# Editing an antibody against an OmpA-like domain

The target, an OmpA-like domain-containing protein from Alphaproteobacteria: MRVNFAFDSAAIALDQKPALRQLCRIMEEMDIKLVRVIGHTDAVGGAAYNQQLSMLRAKEVTRFFADECHIALERLEAVGVGEQFLLNSGNPKADENRRVEFQAVS

The starting antibody Fv, heavy and light variable domains: VH: QVQLVQSGAEVKKPGSSVKVSCKASGYSLKLYVSHWVRQAPGQGLEWIGWIFSRLGTTEYNEKFKGKATITADESTNTAYMELSSLRSEDTAVYYCARGDGDKALAYWGQGTLVTVSS VL: DIQMTQSPSTLSASVGDRVTITCRSSQSLDDDDDNDFFEWYQQKPGKAPKLLIYKVSSLESGVPARFSGSGSGTEFTLTISSLQPDDFATYYCFQLDDTKYTFGQGTKVEVK

In silico complex, binder last:
Amino acid sequence: MRVNFAFDSAAIALDQKPALRQLCRIMEEMDIKLVRVIGHTDAVGGAAYNQQLSMLRAKEVTRFFADECHIALERLEAVGVGEQFLLNSGNPKADENRRVEFQAVS
Amino acid sequence: QVQLVQSGAEVKKPGSSVKVSCKASGYSLKLYVSHWVRQAPGQGLEWIGWIFSRLGTTEYNEKFKGKATITADESTNTAYMELSSLRSEDTAVYYCARGDGDKALAYWGQGTLVTVSS
Amino acid sequence: DIQMTQSPSTLSASVGDRVTITCRSSQSLDDDDDNDFFEWYQQKPGKAPKLLIYKVSSLESGVPARFSGSGSGTEFTLTISSLQPDDFATYYCFQLDDTKYTFGQGTKVEVK
């Protein structure tokens, strides 16, 4: 499952929020103890900037889970990886690279 | 709805400074890049720079380094651009803008005319 | 820094004409022209610019289908297939290189 982001933004779009709420329900139903929230960028811009932006994206999703879903912070781990792991490595500038992904760590 | 409302027109003397504001509504300014663009009378568009305030990151067109300073205030959801040591050639309309999706300058403020004359 | 040169600087045309505006960069953009960060803007006197085309060839919502964009490398074009009265305006290309943006100098499309 992925949450996509606009260029140069860390804001969660309104149309993405229902999917995030559904993930909150899945975490409760499956008793997932830790979810890693992994932020990504496309290859546009500098590596240092993209590292910071990817972490901010992960943190904004983490804040959404804490604030709107009441998920305990110890169940969430935000990680920013910048442009290091492109979803579409054949098209490094593609919008699908600008995303947050989730990893169940249990 | 996304709106960018800029401060009103300014008339300034050479050597002074001016600070133009851009109040954002309908979104949290701190999570987006905000751009500044200028247009001198009868001339083309020039990109001045951008700020991502939550990251504390700015970038400037080399032409405007030392002339323009871009800041933001998260508590008032407002971006600012200050021009120092004003000269007559700094007379222009100054715009703020924000991206949307894959678009760099999708939303524009109404523009602020800065006139520098003695 | 990248320089952007538009041609022509001024274009005289009649309603119904096919209009082509070219923007040439001083350095090549990356090889994927569909995902290059390259945009076209329209501006009418006294108004803020309006986005027409983004990512080289993608049409902004509400922009008529007579507008199209293409190009790669160092050369990009905006085409108006059949010029309408509303299309007399100034057009600017705009691109991103790393973290910095650059406008072309503009092309004024005016009544013949």
């Amino acid at each position: 499952m992925r949450v996509n982001f606009a260029f140069d933004s860390a804001a969660i779009a309104l149309d993405q929020k229902p999917a995030l709420r559904q993930l909150c329900r899945i975490m409760e139903e499956m008793d997932i103890k830790l979810v890693r929230v992994i932020g990504h960028t496309d290859a546009v811009g500098g590596a240092a900037y993209n590292q910071q932006l990817s972490m901010l994206r992960a943190k904004e999703v983490t804040r959404f889970f804490a604030d709107e879903c009441h998920i305990a912070l110890e169940r969430l781990e935000a990680v920013g990886v910048g442009e290091q792991f492109l979803l579409n490595s054949g098209n490094p500038k593609a919008d699908e690279n600008r995303r947050v992904e989730f990893q169940a760590v249990s | 709805q996304v709106q960018l409302v800029q401060s009103g027109a300014e008339v300034k003397k050479p050597g002074s400074s001016v600070k133009v504001s851009c109040k954002a509504s309908g979104y949290s300014l701190k999570l987006y890049v905000s751009h500044w663009v200028r247009q001198a009378p009868g001339q083309g568009l020039e990109w001045i720079g951008w700020i991502f305030s939550r990251l504390g990151t700015t970038e400037y067109n080399e032409k405007f380094k030392g002339k323009a300073t871009i800041t933001a205030d998260e508590s008032t959801n407002t971006a600012y651009m200050e021009l120092s040591s004003l000269r007559s050639e700094d007379t222009a309309v100054y715009y703020c803008a924000r991206g949307d999706g894959d678009k760099a300058l999708a939303y524009w403020g109404q523009g602020t005319l800065v006139t520098v004359s003695s | 820094d990248i320089q952007m040169t538009q041609s022509p600087s001024t274009l005289s045309a009649s309603v119904g004409d096919r209009v082509t505006i070219t923007c040439r960069s001083s350095q090549s953009l990356d090889d994927d022209d569909d995902n290059d960060f390259f945009e076209w803007y329209q501006q009418k006197p006294g108004k803020a610019p309006k986005l027409l085309i983004y990512k080289v060839s993608s049409l902004e919502s509400g922009v008529p289908a007579r507008f199209s964009g293409s190009g790669s490398g160092t050369e990009f074009t905006l085409t108006i297939s059949s010029l309408q009265p509303d299309d007399f305006a100034t057009y600017y290309c705009f691109q991103l290189d790393d973290t910095k943006y650059t406008f072309g100098q503009g092309t004024k499309v005016e009544v013949k």

The site spans target loops around Phe7 to Ala11, Asp42 to Gly46 and Asn91 to Arg98, plus a helical face carrying Tyr49, Gln52, Leu53, Leu56 and Glu60. The heavy chain initially covers the first loop and the helix, while the light chain reaches Phe7, Val44 and Lys93. Numbering runs sequentially along each chain.

All structures and binding changes here are computed, not measured. Each candidate is built on and compared with the parent, the best design so far.

1. Q: Do heavy-chain Tyr32His, Thr57Ile and Asp102Ser help or harm binding?

A: They harm predicted binding badly, and the candidate has no reliable placement. In the parent, Tyr32 rests against target Ser9 and Ala11, Thr57 meets target Tyr49, and Asp102 forms a salt bridge with target Arg98. Serine cannot keep that bridge, but any of the edits could be responsible.

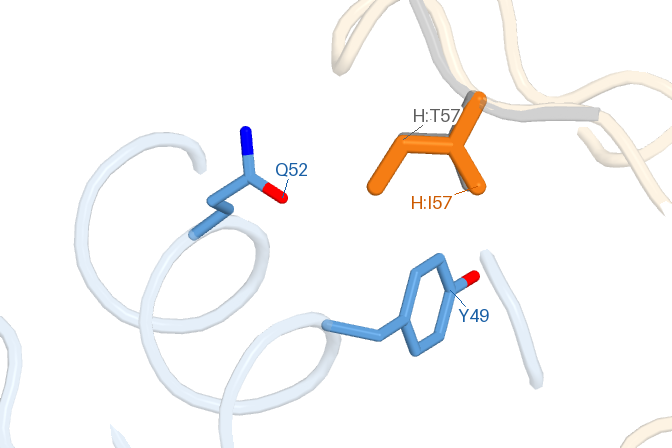
Heavy-chain Thr57Ile, overlaid on the parent's pose near target Tyr49 and Gln52, with the old side chain gray, the new one orange and target residues blue. The close-ups each come from a single predicted structure, whose polar contacts are dashed; the discussion ignores those that don't recur across predictions.

2. Q: Does a candidate with heavy-chain Val33Asn and Asp102Ser and light-chain Leu96Val outperform the parent?

A: No, it is predicted to fall far short, with its pose uncertain. Heavy-chain Val33 makes a backbone hydrogen bond with target Asp8, and light-chain Leu96 lies against target Phe7 and Val44, which a shorter valine may struggle to reach. Asp102Ser recurs, but again in company.

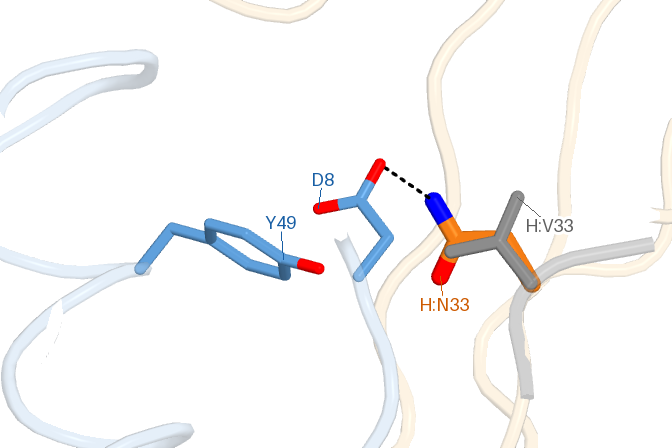
Heavy-chain Val33Asn beside target Asp8 and Tyr49.

3. Q: How do heavy-chain Phe52Tyr and light-chain Asn35Ser, Leu96Phe and Asp98Val rate?

A: Very harmful, the prediction says, and no dependable pose emerges. Heavy-chain Phe52 sits among target Tyr49, Leu53 and Leu56, a greasy patch where a hydroxyl may lack a partner. The light-chain edits alter Asn35's hydrogen bond to target Asn91, enlarge Leu96 beside target Phe7, and remove a charge near target Gly45.

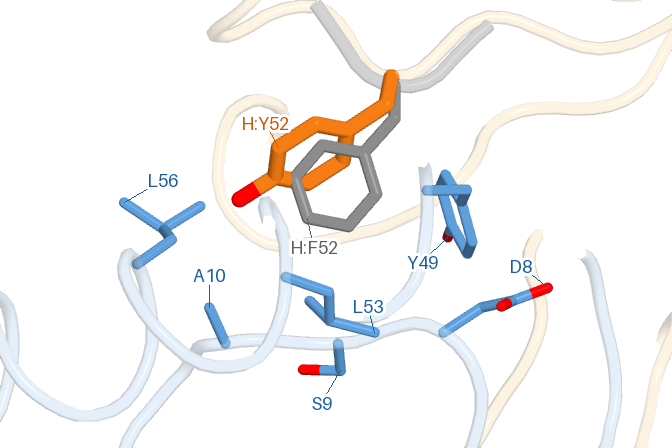
Heavy-chain Phe52Tyr, overlaid on the parent's pose near target Tyr49, Leu53 and Leu56.

4. Q: Do heavy-chain Leu55Phe and light-chain Asp30Ser and Tyr101Asp help or harm?

A: They do heavy predicted harm, leaving the placement unresolved. Heavy-chain Leu55 nestles against the target helix, where a ring may not fit. Light-chain Asp30Ser removes a charge paired with target Lys93, and Tyr101Asp puts an acid near target Asp8.

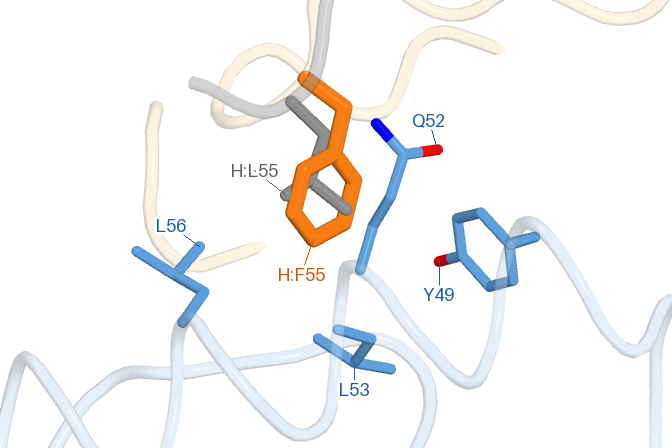
Heavy-chain Leu55Phe, overlaid on the parent's pose near target Tyr49, Gln52, Leu53 and Leu56.

5. Q: Does a candidate with heavy-chain Tyr32His, Val33Lys and Thr57Ile and light-chain Phe37Pro beat the parent?

A: Yes, it is predicted to bind better and becomes the parent. Heavy-chain Lys33 keeps the backbone bond to target Asp8, adds a salt bridge to it, and leans on target Tyr49. His32 gains a hydrogen bond to target Ser9, while Ile57 only grazes the helix. Light-chain Pro37 meets target Val44 where phenylalanine met Phe7, and light-chain Tyr101 now hydrogen-bonds to target Asp8. The new polar pairings plausibly drive the gain. Tyr32His and Thr57Ile also appeared in candidate 1, so their value evidently depends on the accompanying edits.

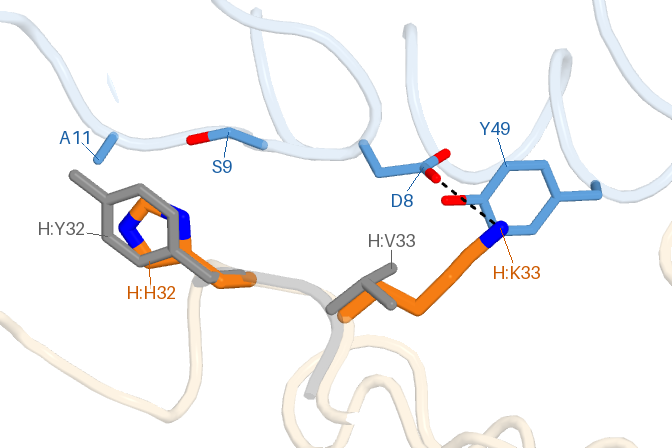
Heavy-chain Tyr32His and Val33Lys beside target Asp8, Ser9, Ala11 and Tyr49.

6. Q: How do heavy-chain Leu31Tyr and Arg54Lys and light-chain Leu96Lys and Thr99Val rate?

A: Strongly harmful in the model, which cannot settle on a pose. Heavy-chain Leu31 fits against target Ala10, Ala11 and Glu60, where tyrosine may be too bulky. Arg54Lys keeps the charge facing target Glu60 but shortens its reach. Light-chain Leu96Lys brings charge to nonpolar target Val44, while Thr99 has little contact to lose.

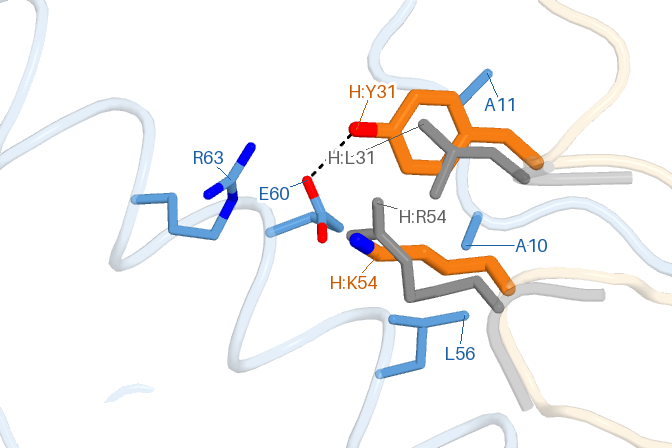
Heavy-chain Leu31Tyr and Arg54Lys beside target Ala10, Ala11, Leu56, Glu60 and Arg63.

7. Q: Do heavy-chain Lys103Ser and light-chain Ser58Arg help or harm?

A: They help predicted binding, and both are carried forward. The contacts do not explain why. Neither old residue touches the target consistently, nor does the new arginine, and the serine only brushes target Phe7. Light-chain Lys55 even ends up near the like charge of target Arg98.

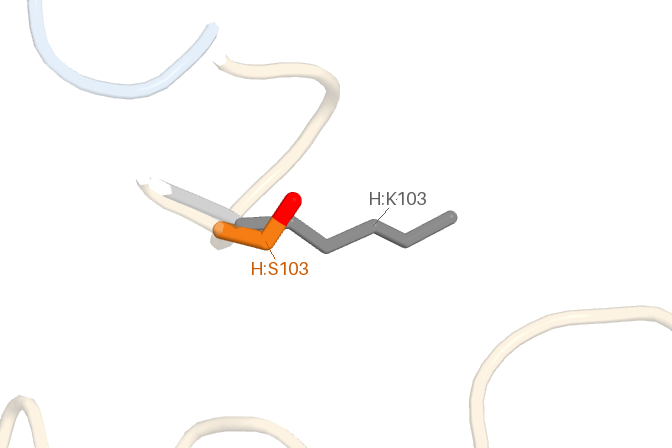
Heavy-chain Lys103Ser, with no target residue close enough to draw.

8. Q: Does a candidate with heavy-chain Ile57Thr and light-chain Asp30Phe, Pro37Thr and Leu96Gln outperform the parent?

A: No, its predicted binding is far worse. Restoring heavy-chain Thr57 loosens contact with target Gln52. In the light chain, Phe30 lies against target Lys93 without an opposing charge, Thr37 still meets target Val44, and Gln96 shifts from Val44 to target Phe7. Polar groups may suit that nonpolar patch poorly, though no edit is isolated.

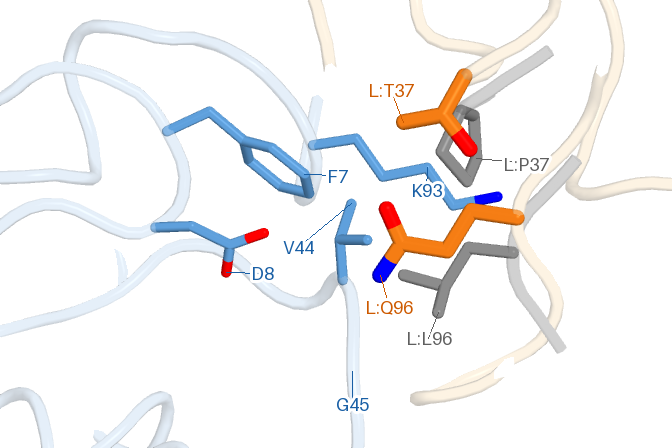
Light-chain Leu96Gln and Pro37Thr beside target Phe7, Asp8, Val44, Gly45 and Lys93.

9. Q: How do heavy-chain Arg54Tyr and Gly101Leu and light-chain Asp32Thr rate?

A: As a large predicted loss, with no trustworthy pose. Tyrosine cannot replace heavy-chain Arg54's salt bridge to target Glu60. Gly101 bonds backbone to backbone with target Phe7, a close approach that leucine could obstruct. Light-chain Asp32 has no lasting contact in this parent.

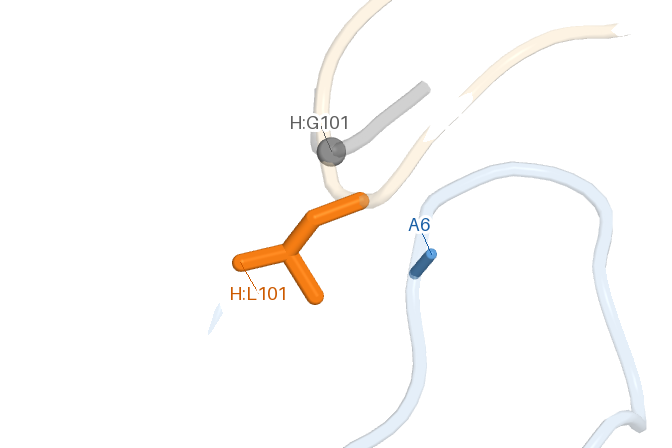
Heavy-chain Gly101Leu beside target Ala6.

10. Q: Do heavy-chain Lys33Ile and Leu105Phe and light-chain Leu29Ile and Glu60Gln help or harm?

A: They sharply harm predicted binding, and the placement becomes uncertain. Only heavy-chain Lys33 consistently touches the target, so losing its salt bridge to target Asp8 is the natural suspect. The other edits could still disturb the antibody's loops.

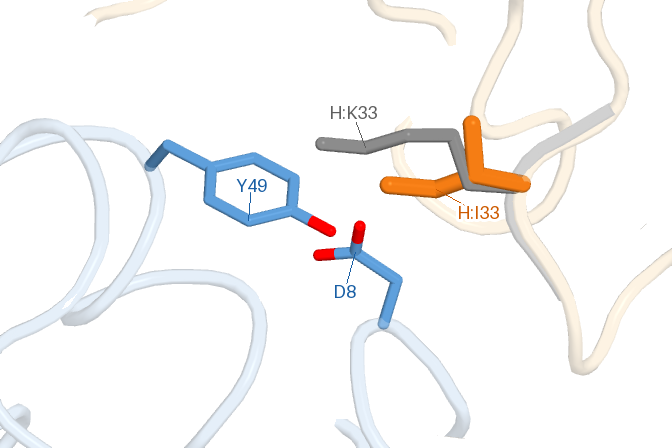
Heavy-chain Lys33Ile, overlaid on the parent's pose near target Asp8 and Tyr49.

11. Q: Does a candidate with heavy-chain Ile57Tyr and light-chain Asp30Gln and Lys55Arg beat the parent?

A: No, it is computed to be much worse. Heavy-chain Tyr57 adds contact with target Tyr49. Light-chain Gln30 skims target Lys93 as aspartate did, and Arg55 keeps lysine's bond to the Lys93 backbone. Nearby, light-chain Asp97 replaces Asp36 as Lys93's salt-bridge partner, and Pro37 leaves target Val44. That rearrangement may be costly, but the contacts give no clear cause.

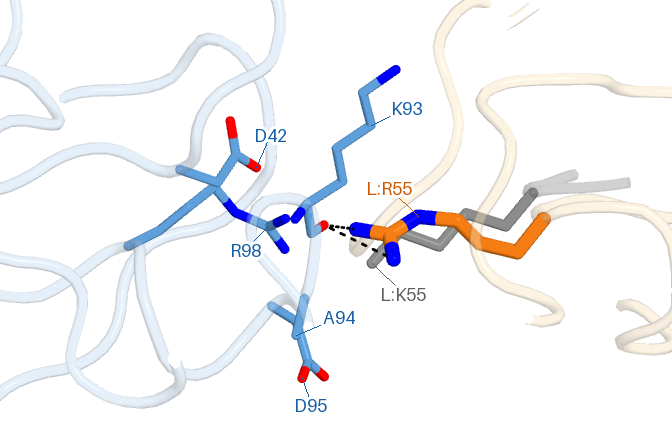
Light-chain Lys55Arg beside target Asp42, Lys93, Ala94, Asp95 and Arg98.

12. Q: How do heavy-chain Lys33Ser and Leu55Tyr rate?

A: Very harmful by prediction, with the pose in doubt. Serine lacks Lys33's charge for target Asp8 and its reach toward target Tyr49. Tyrosine, like phenylalanine earlier, may crowd the helix where Leu55 fits. Either could account for the drop.

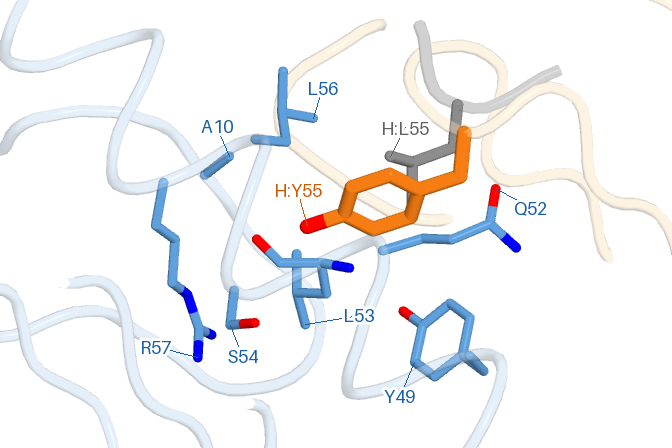
Heavy-chain Leu55Tyr, overlaid on the parent's pose near target Tyr49, Gln52, Leu53 and Leu56.

13. Q: Do heavy-chain Phe52Arg and light-chain Lys55Asn help or harm?

A: The predicted harm is large, and no reliable complex results. Arginine brings charge to the patch of target Tyr49, Leu53 and Leu56 that Phe52 covers. Asparagine may be too short to keep light-chain Lys55's hydrogen bond to the target Lys93 backbone.

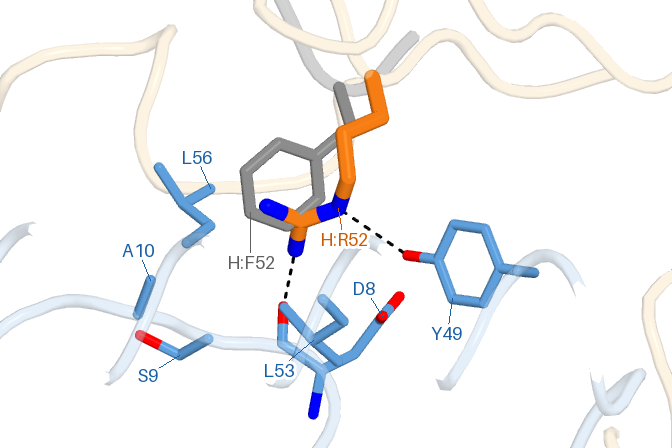
Heavy-chain Phe52Arg beside target Tyr49, Leu53 and Leu56.

14. Q: Does a candidate with heavy-chain Leu31Phe, Lys33Arg and Arg54Asn and light-chain Asp36Ala outperform the parent?

A: No, it is expected to bind far worse and cannot be placed reliably. Heavy-chain Arg54Asn and light-chain Asp36Ala remove the charges paired with target Glu60 and Lys93. Phe31 adds bulk beside target Ala10. Arg33 keeps a positive charge for target Asp8, but its own effect cannot be separated.

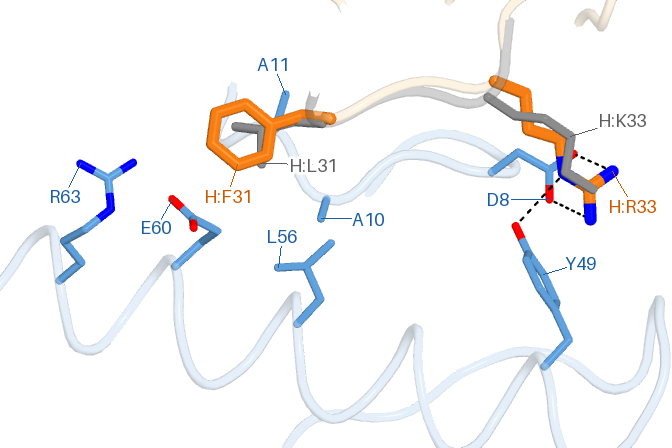
Heavy-chain Leu31Phe and Lys33Arg beside target Asp8, Ala10, Ala11, Tyr49 and Glu60.

15. Q: How do heavy-chain Asp102Gly and light-chain Asp36Glu and Lys55Arg rate?

A: Beneficial in the model, and this becomes the parent. Heavy-chain Gly102 gives up the salt bridge to target Arg98 but also removes an acid beside target Asp95. Light-chain Arg58, inherited from candidate 7, now pairs with Asp95. Light-chain Glu36 keeps the bridge to target Lys93 and Arg55 adds one to target Asp42, though Tyr101 loses its bond to target Asp8. Better charge matching is a plausible explanation. Arg55 made no such bridge in candidate 11, so the combination seems to matter.

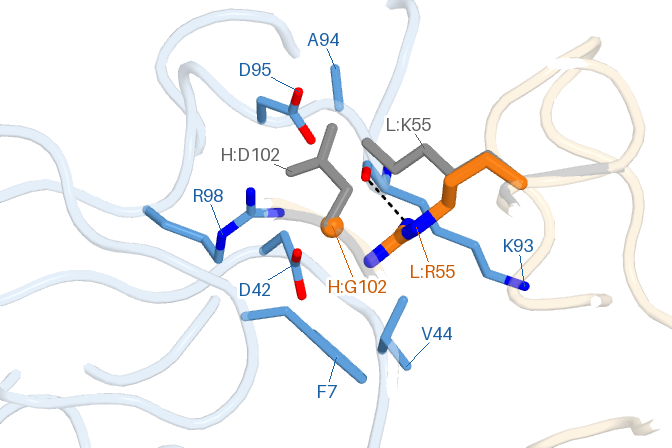
Light-chain Lys55Arg and heavy-chain Asp102Gly beside target Phe7, Asp42, Lys93, Asp95 and Arg98.

16. Q: Do light-chain Asp32Asn and Asn35Asp help or harm?

A: Neither, really: predicted binding is about the same, and the parent stays. Asp32 now touches target Asn91 and bonds to the target Lys93 backbone, contacts that asparagine loses. Asp35 stays against Lys93 and trades contact with target Ala94 for a hydrogen bond to Asn91. The loop keeps its net charge, and the changes may cancel.

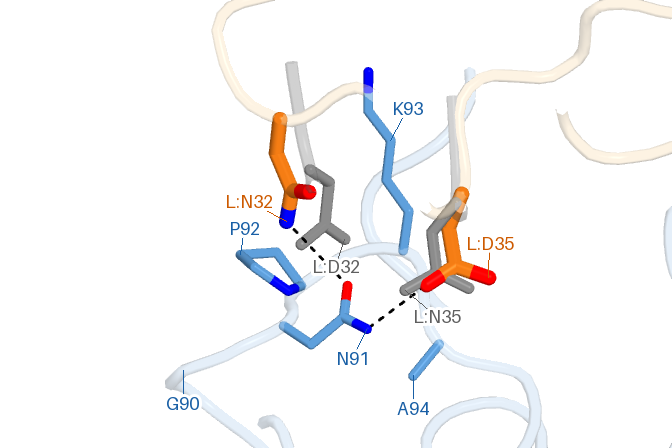
Light-chain Asn35Asp and Asp32Asn beside target Asn91, Pro92, Lys93 and Ala94.

17. Q: Does a candidate with heavy-chain Leu31Ser, Leu55Ile and Ser103Lys and light-chain Pro37Val beat the parent?

A: No, the prediction is far worse and the pose unreliable. Heavy-chain Ser31 offers less surface to target Ala10, Ala11 and Leu56, Ile55 changes the shape presented to the helix, and Lys103 reverses an earlier edit. Light-chain Val37 removes proline's rigidity beside target Val44. The blame cannot be apportioned.

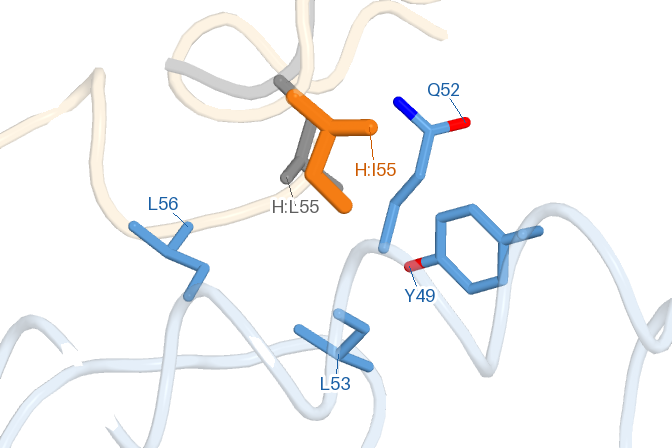
Heavy-chain Leu55Ile, overlaid on the parent's pose near target Tyr49, Gln52, Leu53 and Leu56.

The best design is candidate 15, predicted to bind far better than the start, with a confidently modelled interface. It carries heavy-chain Tyr32His, Val33Lys, Thr57Ile, Asp102Gly and Lys103Ser, and light-chain Asp36Glu, Phe37Pro, Lys55Arg and Ser58Arg.

Its sequence: VH: QVQLVQSGAEVKKPGSSVKVSCKASGYSLKLHKSHWVRQAPGQGLEWIGWIFSRLGITEYNEKFKGKATITADESTNTAYMELSSLRSEDTAVYYCARGDGGSALAYWGQGTLVTVSS VL: DIQMTQSPSTLSASVGDRVTITCRSSQSLDDDDDNEPFEWYQQKPGKAPKLLIYRVSRLESGVPARFSGSGSGTEFTLTISSLQPDDFATYYCFQLDDTKYTFGQGTKVEVK

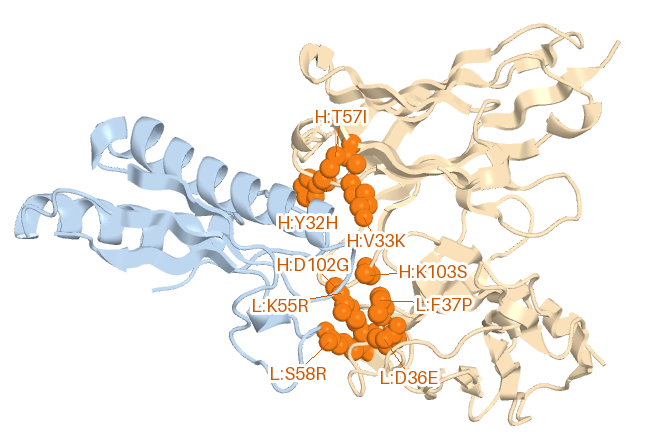
The final complex, with the target pale blue, the binder pale orange and side chains that differ from the start as orange spheres.

So what does this target want? Every candidate combines edits, so these preferences are inferences. On the helical face, the predictions favor nonpolar cover from heavy-chain Trp50, Phe52 and Leu55, with Arg54 pairing with target Glu60. Along target Phe7 to Ala11, they favor backbone hydrogen bonds from heavy-chain Leu31, Lys33 and Gly101, with histidine at 32 for target Ser9 and lysine's charge for target Asp8.

From the light chain, they favor nonpolar Pro37 and Leu96 at target Val44 and Phe7, an acid at 36 for target Lys93, and arginines at 55 and 58 for target Asp42 and Asp95, alongside small, uncharged heavy-chain residues at 102 and 103. Swapping the acid and amide at light-chain 32 and 35 appears tolerated.

The predictions argue against changing the size or shape of heavy-chain Leu31 and Leu55, adding polarity at heavy-chain Phe52 or light-chain Leu96, putting bulk at heavy-chain Gly101, or removing the charges that meet target Asp8, Glu60 and Lys93.